# Varying a nanobody against PilZ

The nanobody in this post covers a patch of PilZ, a type IV fimbriae assembly protein from Acidithiobacillaceae. The patch takes in an alanine-rich strand near the N-terminus, a largely hydrophobic surface on nearby strands, and loops that carry arginines.

The target sequence is: MELQAEAGGAAKALSVVLRDATAVQRYYMPNIKGGGVLVETLNLLPIGTEVLLMITLPDGQPRAPVMGKVVWVTPPDNREGRPPAIGVQFVNDRSGVLIRIQNALSGLPRNDGEVLSF

The starting nanobody is: QWQLVESGGGLVQAGGSLRLSCTASGFTFRIDSMGWYRQTAGNEREWVALIFSDGSKNYADSVKGRFTISRDNAKNTVYLQMNSLKPEDTAVYYCTAVTELGDGNDLMAYWGQGTPVTVSS

Predicted structure:
């Protein structure tokens, strides 16, 4: 035990499973630069924390790793009926997760094109 | 205490091949996935390949078709077969293991000391 210091390291990671396009739409954060996801968790990591995300998308492709940074946390005392969550911004998305999210969202039924809005 | 022991790095000519291996031991929690990251001088570590407990695999675009990840579950060992190596593949290659922490979404990622790979032109 005493000298088992590994020269490597360890970091926090989170599994994010988005089972269908509706879940993608609900948890994707489109107003974050580079994209981001809201992750429901009781482990409210501080803003600025780097975390590895292991993301499952509903496109049949394998899970993808993407490094993230916590940029938002639900207030601990003031839950307006919402589960505790953190917002995680993608950092250097080398897995192409943002494009896969966008593709999953394009599969939703849409009636709000220019016809409905205009 | 946990260990990740890499081997198989070295010097190789462009177009050549190397096979990396990494054995995991001493982990208290179940290993969900194993794989490889690499780091060139002055840059952040970048993902190369992962293999999951269900056998599925994922690769970075820059290595698809040239690198193959595999595992031997009985030995907790992951392998990276690197073919058609290019000078751009020169890096320190780090073994990684991702474990569950008992909660559904909580994981922990671990990294070895790395094994250097040099591809000469």
């Amino acid at each position: 035990m005493e000298l088992q210091a590994e020269a490597g390291g360890a970091a926090k990671a989170l599994s994010v499973v988005l089972r269908d396009a509706t879940a993608v739409q609900r948890y994707y954060m489109p107003n974050i630069k580079g994209g981001g996801v809201l992750v429901e968790t009781l482990n409210l990591l501080p803003i600025g924390t780097e975390v590895l995300l292991m993301i499952t998308l509903p496109d049949g492709q394998p899970r993808a790793p993407v490094m993230g940074k916590v940029v938002w946390v639900t207030p601990p005392d003031n839950r307006e009926g919402r589960p505790p969550a953190i917002g995680v911004q993608f950092v250097n998305d080398r897995s192409g997760v943002l494009i896969r999210i966008q593709n999953a969202l394009s599969g939703l039924p849409r009636n709000d094109g220019e016809v409905l809005s205009f | 205490q946990w260990q990740l022991v890499e081997s198989g790095g070295g010097l190789v000519q462009a177009g050549g091949s190397l096979r990396l291996s990494c054995t995991a031991s001493g982990f208290t929690f179940r290993i969900d996935s194993m794989g490889w990251y690499r780091q060139t001088a002055g840059n952040e570590r970048e993902w190369v390949a992962l293999i999951f407990s269900d056998g599925s695999k994922n690769y970075a675009d820059s290595v698809k078709g040239r690198f193959t990840i595999s595992r031997d579950n009985a030995k907790n060992t992951v392998y990276l077969q690197m073919n058609s190596l290019k000078p751009e593949d020169t890096a320190v290659y780090y073994c990684t293991a991702v474990t569950e922490l008992g909660d559904g979404n909580d994981l922990m990622a671990y990294w070895g000391q790395g094994t250097p790979v040099t591809v000469s032109s």

Residues are numbered sequentially along each chain, with no antibody scheme, and belong to the nanobody unless assigned to the target. All structures here are computed, and every change in binding is a prediction rather than a measurement.

At the start, CDR3 and the framework just after it form backbone hydrogen bonds with target Gly9, Ala11, Ala13 and Ser15. CDR2 lies over target Met54, Arg63 and Pro65. Each step alters the parent sequence, meaning the best design so far, and is compared with it.

## A109G

What happens when Ala109 in CDR3 becomes glycine? Predicted affinity falls. The backbone hydrogen bond to target Ala11 survives, so the contacts show no obvious loss. Glycine's flexibility may make this stretch harder to hold against the target strand.

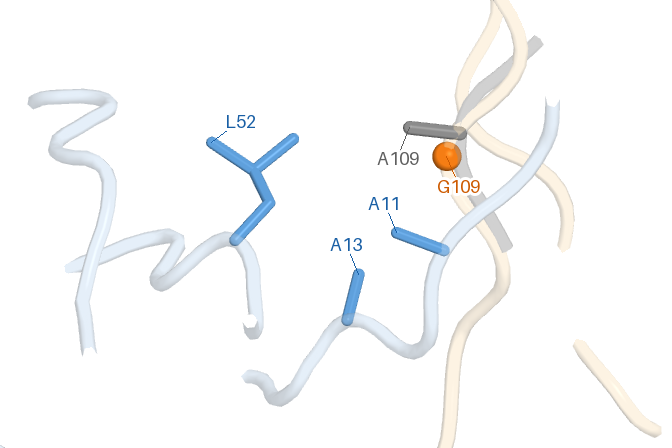
A109G beside target Ala11, Ala13 and Leu52, with the old side chain in gray, the new in orange and target residues in blue. These views use one predicted model apiece and draw its polar contacts as dashes; the description keeps to bonds found in a majority of the models.

## S33G+F52I+G104Y

How does one substitution in each CDR fare? The variant ranks worse. Gly33 gives up serine's faint contact with target Met54, and Ile52 keeps target Arg63 but loses the Met54 packing that phenylalanine provides. Tyr104 finds no lasting partner, although Leu101 now meets target Lys12. The cost cannot be assigned to any one substitution.

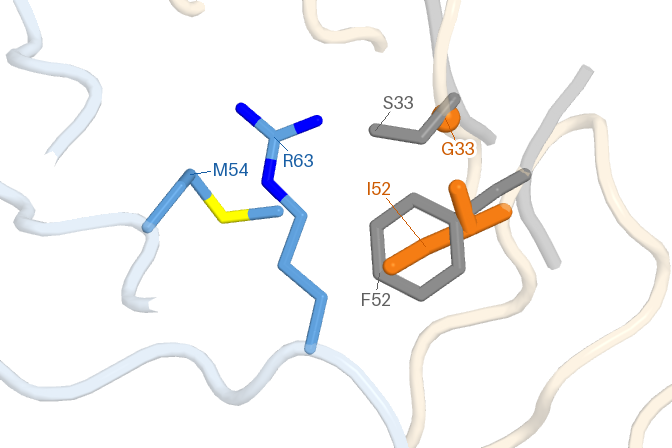
F52I and S33G with target Met54 and Arg63.

## N105M+L107V+Y110H

And three substitutions within CDR3? The predicted effect is strongly negative. Met105 loses the backbone hydrogen bond to target Ser15. Leu107 spans target Ala13, Leu14, Ser15 and Met54, whereas the shorter valine holds only Ala13. His110 rests on target Ala10 as tyrosine does. A looser grip on the strand probably outweighs new framework contacts with target Leu52, Asn92 and Arg94.

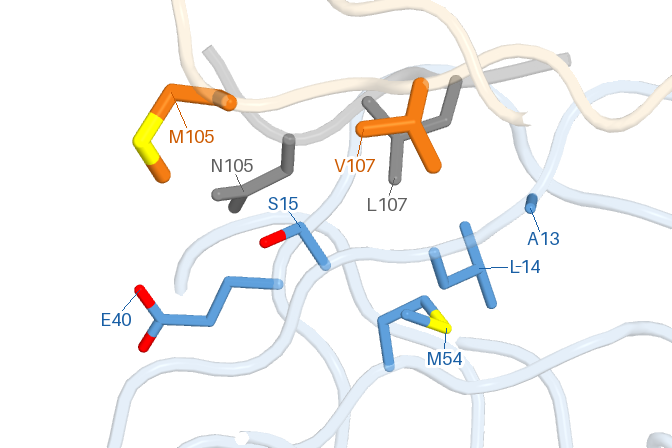
L107V and N105M with target Ala13, Leu14, Ser15, Glu40 and Met54.

## F52N+L107F+A109R

What about asparagine in CDR2 with two larger side chains in CDR3? This combination comes out behind in the prediction. Asn52 trades packing on target Met54 and Arg63 for hydrogen bonds to that arginine. Phe107 loses target Leu14 and Met54, while Arg109 reaches target Leu52. The gains apparently do not cover the lost hydrophobic packing.

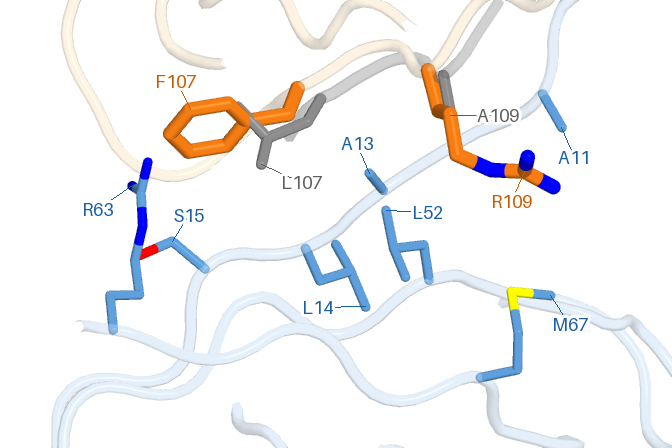
L107F and A109R among target Ala11, Ala13, Leu14, Ser15 and Leu52.

## M108E

Does a negative charge at CDR3 position 108 matter? Predicted affinity stays about level. Methionine lies against target Ala11 and Lys12, and glutamate replaces that packing with a salt bridge to the lysine. It looks like an even trade, and the starting design remains the parent sequence.

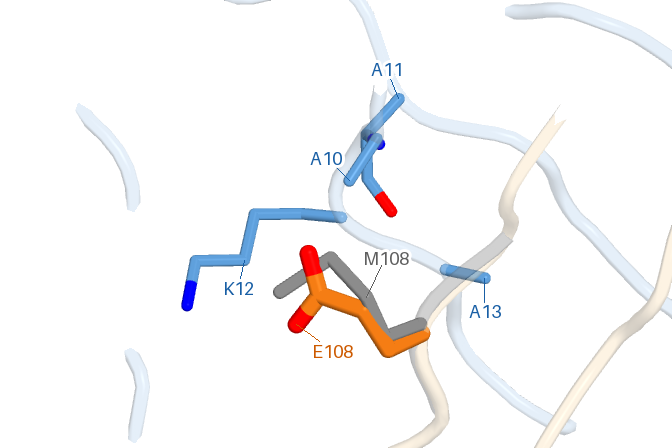
M108E alongside target Ala10, Ala11, Lys12 and Ala13.

## A109L

What does leucine do in place of Ala109? It is expected to help. The backbone bond to target Ala11 stays, and the longer side chain now reaches target Leu52. Putting two leucines together shields hydrophobic surface from water, which likely explains the gain even though Leu107 slips off target Met54. A109L joins the parent sequence.

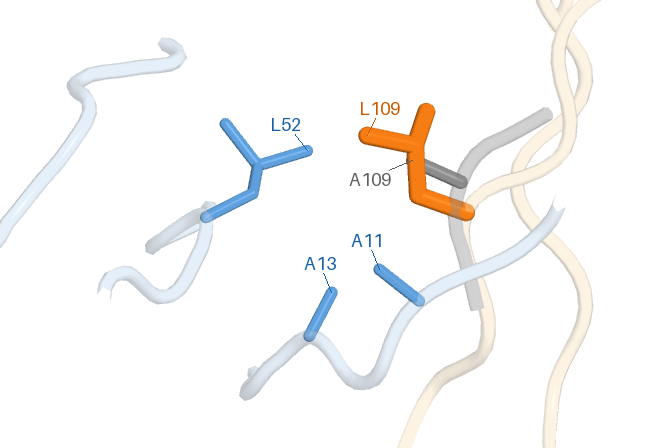
A109L with target Ala11, Ala13 and Leu52.

## S56K

How does lysine compare with Ser56 in CDR2? The two rank about equally. Both sit against target Pro62, and the added charge finds no partner, so serine stays.

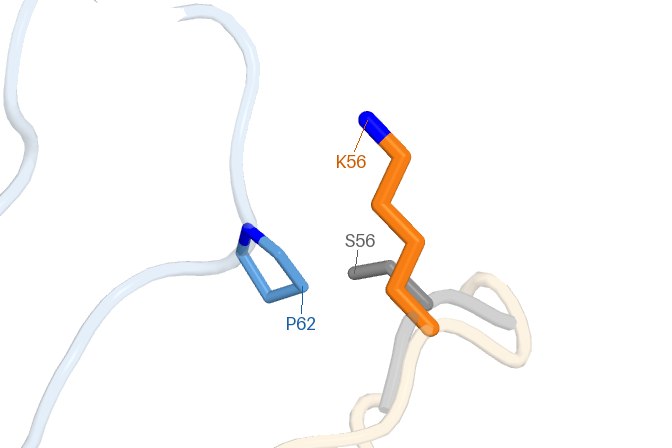
S56K next to target Pro62.

## K57G+M108W+L109G

What if glycines enter CDR2 and CDR3, along with tryptophan at 108? The design ranks far worse. In the parent sequence, Met108 covers target Ala10 through Lys12, Leu109 holds target Ala11 and Leu52, and Lys57 grazes target Pro62. The variant cannot be placed reliably on PilZ, so its contacts are unknown. Harm from Gly109 would fit the earlier A109G result, but is not isolated here.

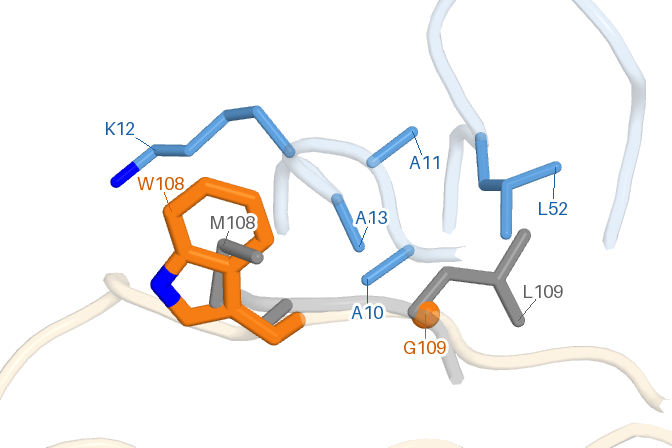
M108W and L109G with target Ala10 through Ala13 and Leu52.

## D106Q

Is anything changed by swapping Asp106 in CDR3 for neutral glutamine? The predicted effect is negligible. Aspartate only skims target Ala13, Leu14, Thr41 and Asn43. Glutamine settles against that asparagine, and Asn105 adds packing on target Ser15, but these contacts seem to count for little. Asp106 is retained.

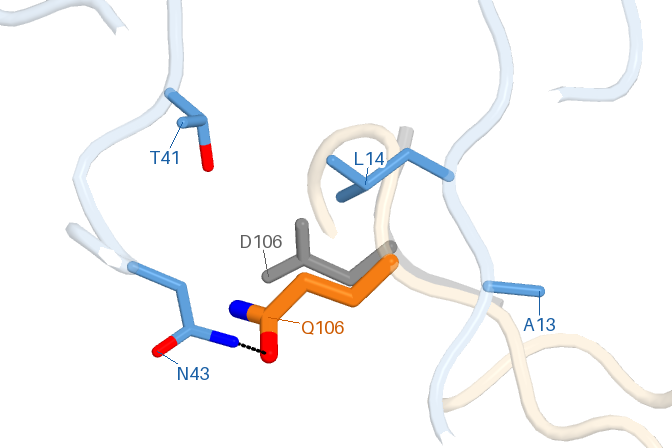
D106Q near target Ala13, Leu14, Thr41 and Asn43.

## L101R+D106K+L107T

How does CDR3 respond to two basic residues and a threonine? Predicted affinity falls sharply. Neither Arg101 nor Lys106 engages PilZ consistently. Thr107 keeps target Ala13 but lets go of Leu14 and Ser15, and Asn105 loses its backbone bond to that serine. Met108 also leaves target Ala10. As in the valine variant, a short, branched residue at 107 accompanies a frayed strand pairing.

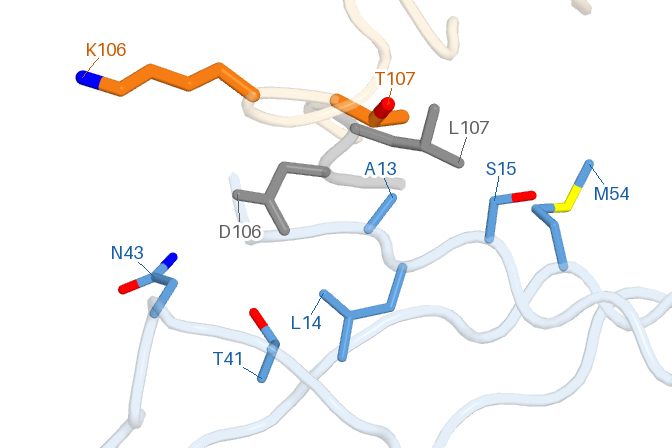
L107T and D106K with target Ala13, Leu14, Ser15, Thr41 and Asn43.

## K57M

What comes of replacing Lys57 in CDR2 with methionine? The ranking hardly moves. Either residue just brushes target Pro62. Asn105 picks up packing on target Ser15, but the parent sequence stays as it is.

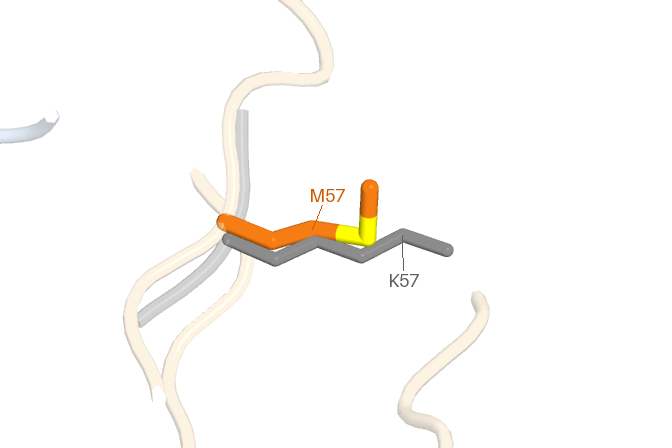
K57M, with no target residue near enough to draw.

## K57I

And isoleucine at the same position? Predicted affinity rises, and K57I is carried forward. The contacts do not explain why: the touch on target Pro62 remains marginal, and the added packing of Asn105 on target Ser15 also appears with methionine. Isoleucine favors extended backbones, so it may steady the nanobody's own strand.

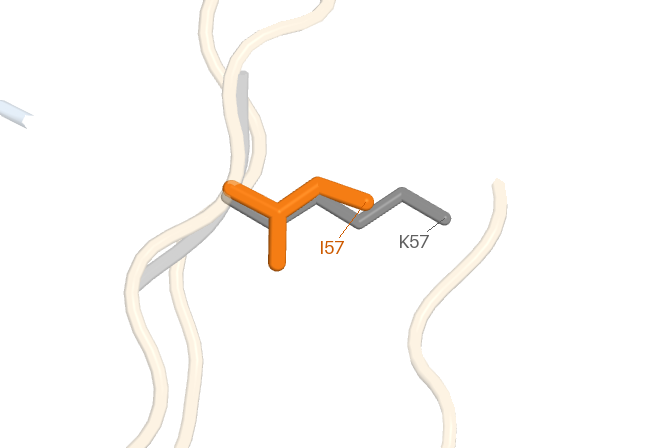
K57I, with no target residue in drawing range.

## L109A

What happens if position 109 now returns to alanine? The reversal is expected to hurt. The backbone bond to target Ala11 persists while the packing on target Leu52 disappears. This supports the idea that leucine's advantage lies in its hydrophobic reach, and Leu109 stays.

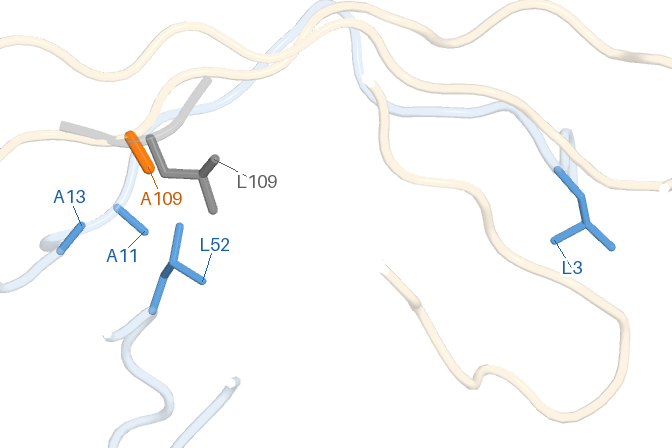
L109A with target Leu3, Ala11, Ala13 and Leu52.

## Y110H

How does histidine at the end of CDR3 fare on its own? It comes out about even in the prediction. Both rings lie on target Ala10, and tyrosine is kept. This suggests that the earlier drop with N105M+L107V+Y110H stems from the other two substitutions, though the parent sequence differs.

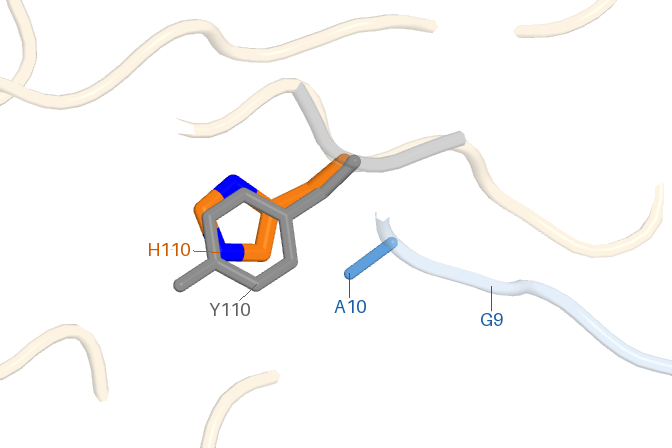
Y110H beside target Gly9 and Ala10.

## I57L+N58T+L107Y

What do two neighboring CDR2 substitutions do alongside tyrosine at 107? Their joint predicted effect is negative. Leu57 stays at the fringe of target Pro62, and Thr58 exchanges a hydrogen bond to the backbone of target Arg63 for packing on Pro65. Tyr107, like phenylalanine, misses target Leu14, and Gln113 loses target Ala7. Giving up Ile57 could also contribute.

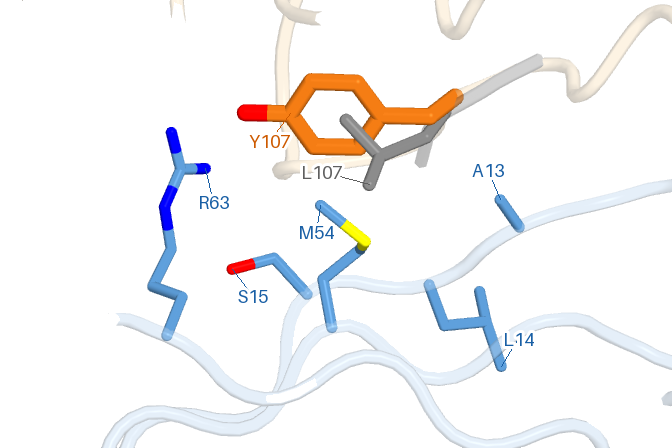
L107Y with target Ala13, Leu14, Ser15, Met54 and Arg63.

## N58T+D106E+L107Y

Suppose Ile57 stays, and N58T+L107Y comes with glutamate at 106? The variant lands far behind in the prediction. Again the hydrogen bond to target Arg63 and the packing on target Leu14 are lost. Glu106 makes only glancing contact with target Ala13 and Asn43, and aspartate's contacts are faint too, so the larger drop has no clear explanation.

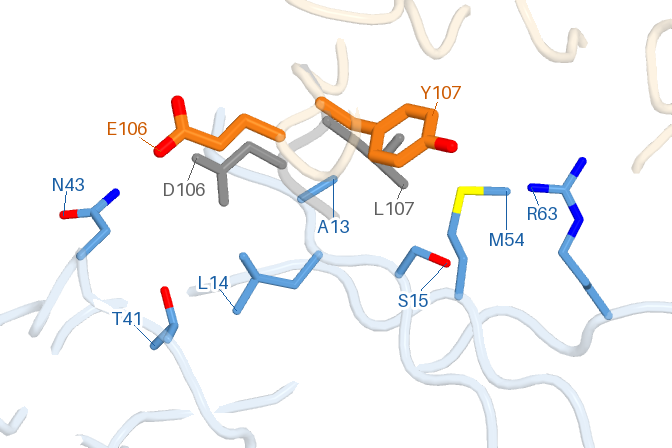
L107Y and D106E with target Ala13, Leu14, Ser15, Thr41 and Asn43.

## L50N+F52I+N105D

What follows from changing two hydrophobic CDR2 residues and adding an acid to CDR3? The design ranks better and becomes the parent sequence. Positions 50 and 52 both release target Met54, keeping Pro65 and Arg63 respectively, and Asp105 preserves the backbone bond to target Ser15.

The nanobody also shifts on PilZ. Trp47 leaves target Leu52 and gains Arg94 and Ser95, and Ser56 meets target Pro62. Meanwhile Glu44 loses a salt bridge to target Arg94, and Met108 comes off target Ala10. The benefit may lie in this overall reseating.

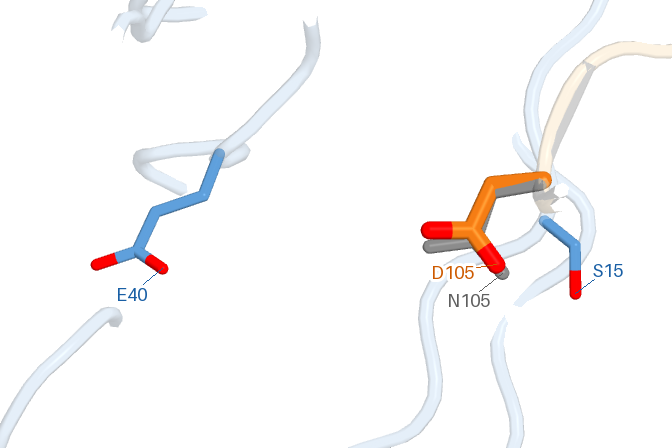
N105D near target Ser15 and Glu40.

## I52F

What if position 52 alone goes back to phenylalanine? Predicted affinity drops, so Ile52 stays. The ring regains target Met54, which Val98 now contacts too, but Asn50 loses target Pro65. Isoleucine seems to suit this arrangement of CDR2. The preference may depend on its neighbors, since S33G+F52I+G104Y ranks worse than the start.

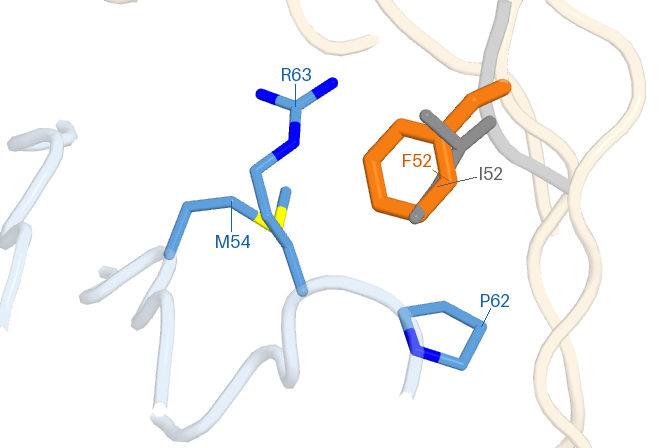
I52F with target Met54, Pro62 and Arg63.

## L50N+F52I+K57I+N105D+A109L together

The best design overall carries these five substitutions. It ranks far better than the start, and its interface is predicted with confidence.

Its sequence is: QWQLVESGGGLVQAGGSLRLSCTASGFTFRIDSMGWYRQTAGNEREWVANIISDGSINYADSVKGRFTISRDNAKNTVYLQMNSLKPEDTAVYYCTAVTELGDGDDLMLYWGQGTPVTVSS

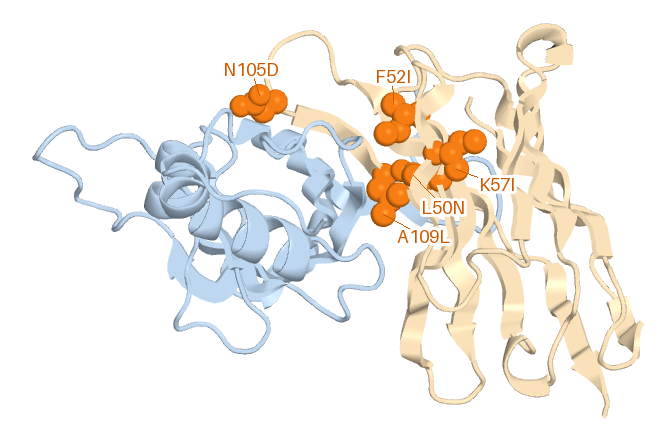
The final complex, with PilZ in pale blue, the nanobody in pale orange and side chains that differ from the start as orange spheres.

## What PilZ wants from a binder

The predictions favor a binder that pairs with the target's N-terminal strand, using the backbones of residues 105, 107, 109 and 111 to hold target Ser15, Ala13, Ala11 and Gly9. The clearest side-chain preference is at 109, where leucine supplies the hydrophobic length to reach target Leu52. Leucine also looks best at 107. Every replacement loses target Leu14 and ranks worse, though always in company with other substitutions.

In CDR2, the predictions favor isoleucine at 52, against target Arg63, when Asn50 is present. They also favor isoleucine at 57, for reasons the contacts leave open. The best design keeps Asp32 and Asn58 as polar partners for target Arg63, and Trp47 as a broad contact with target Pro65, Arg94 and Ser95. Positions 56, 106, 108 and 110 each tolerate the single substitution tried there.

The predictions argue against glycine or alanine at 109 and, less directly, against short or aromatic residues at 107. They also caution against adding contacts for their own sake: neither a salt bridge to target Lys12 nor restored aromatic packing on target Met54 raises predicted affinity.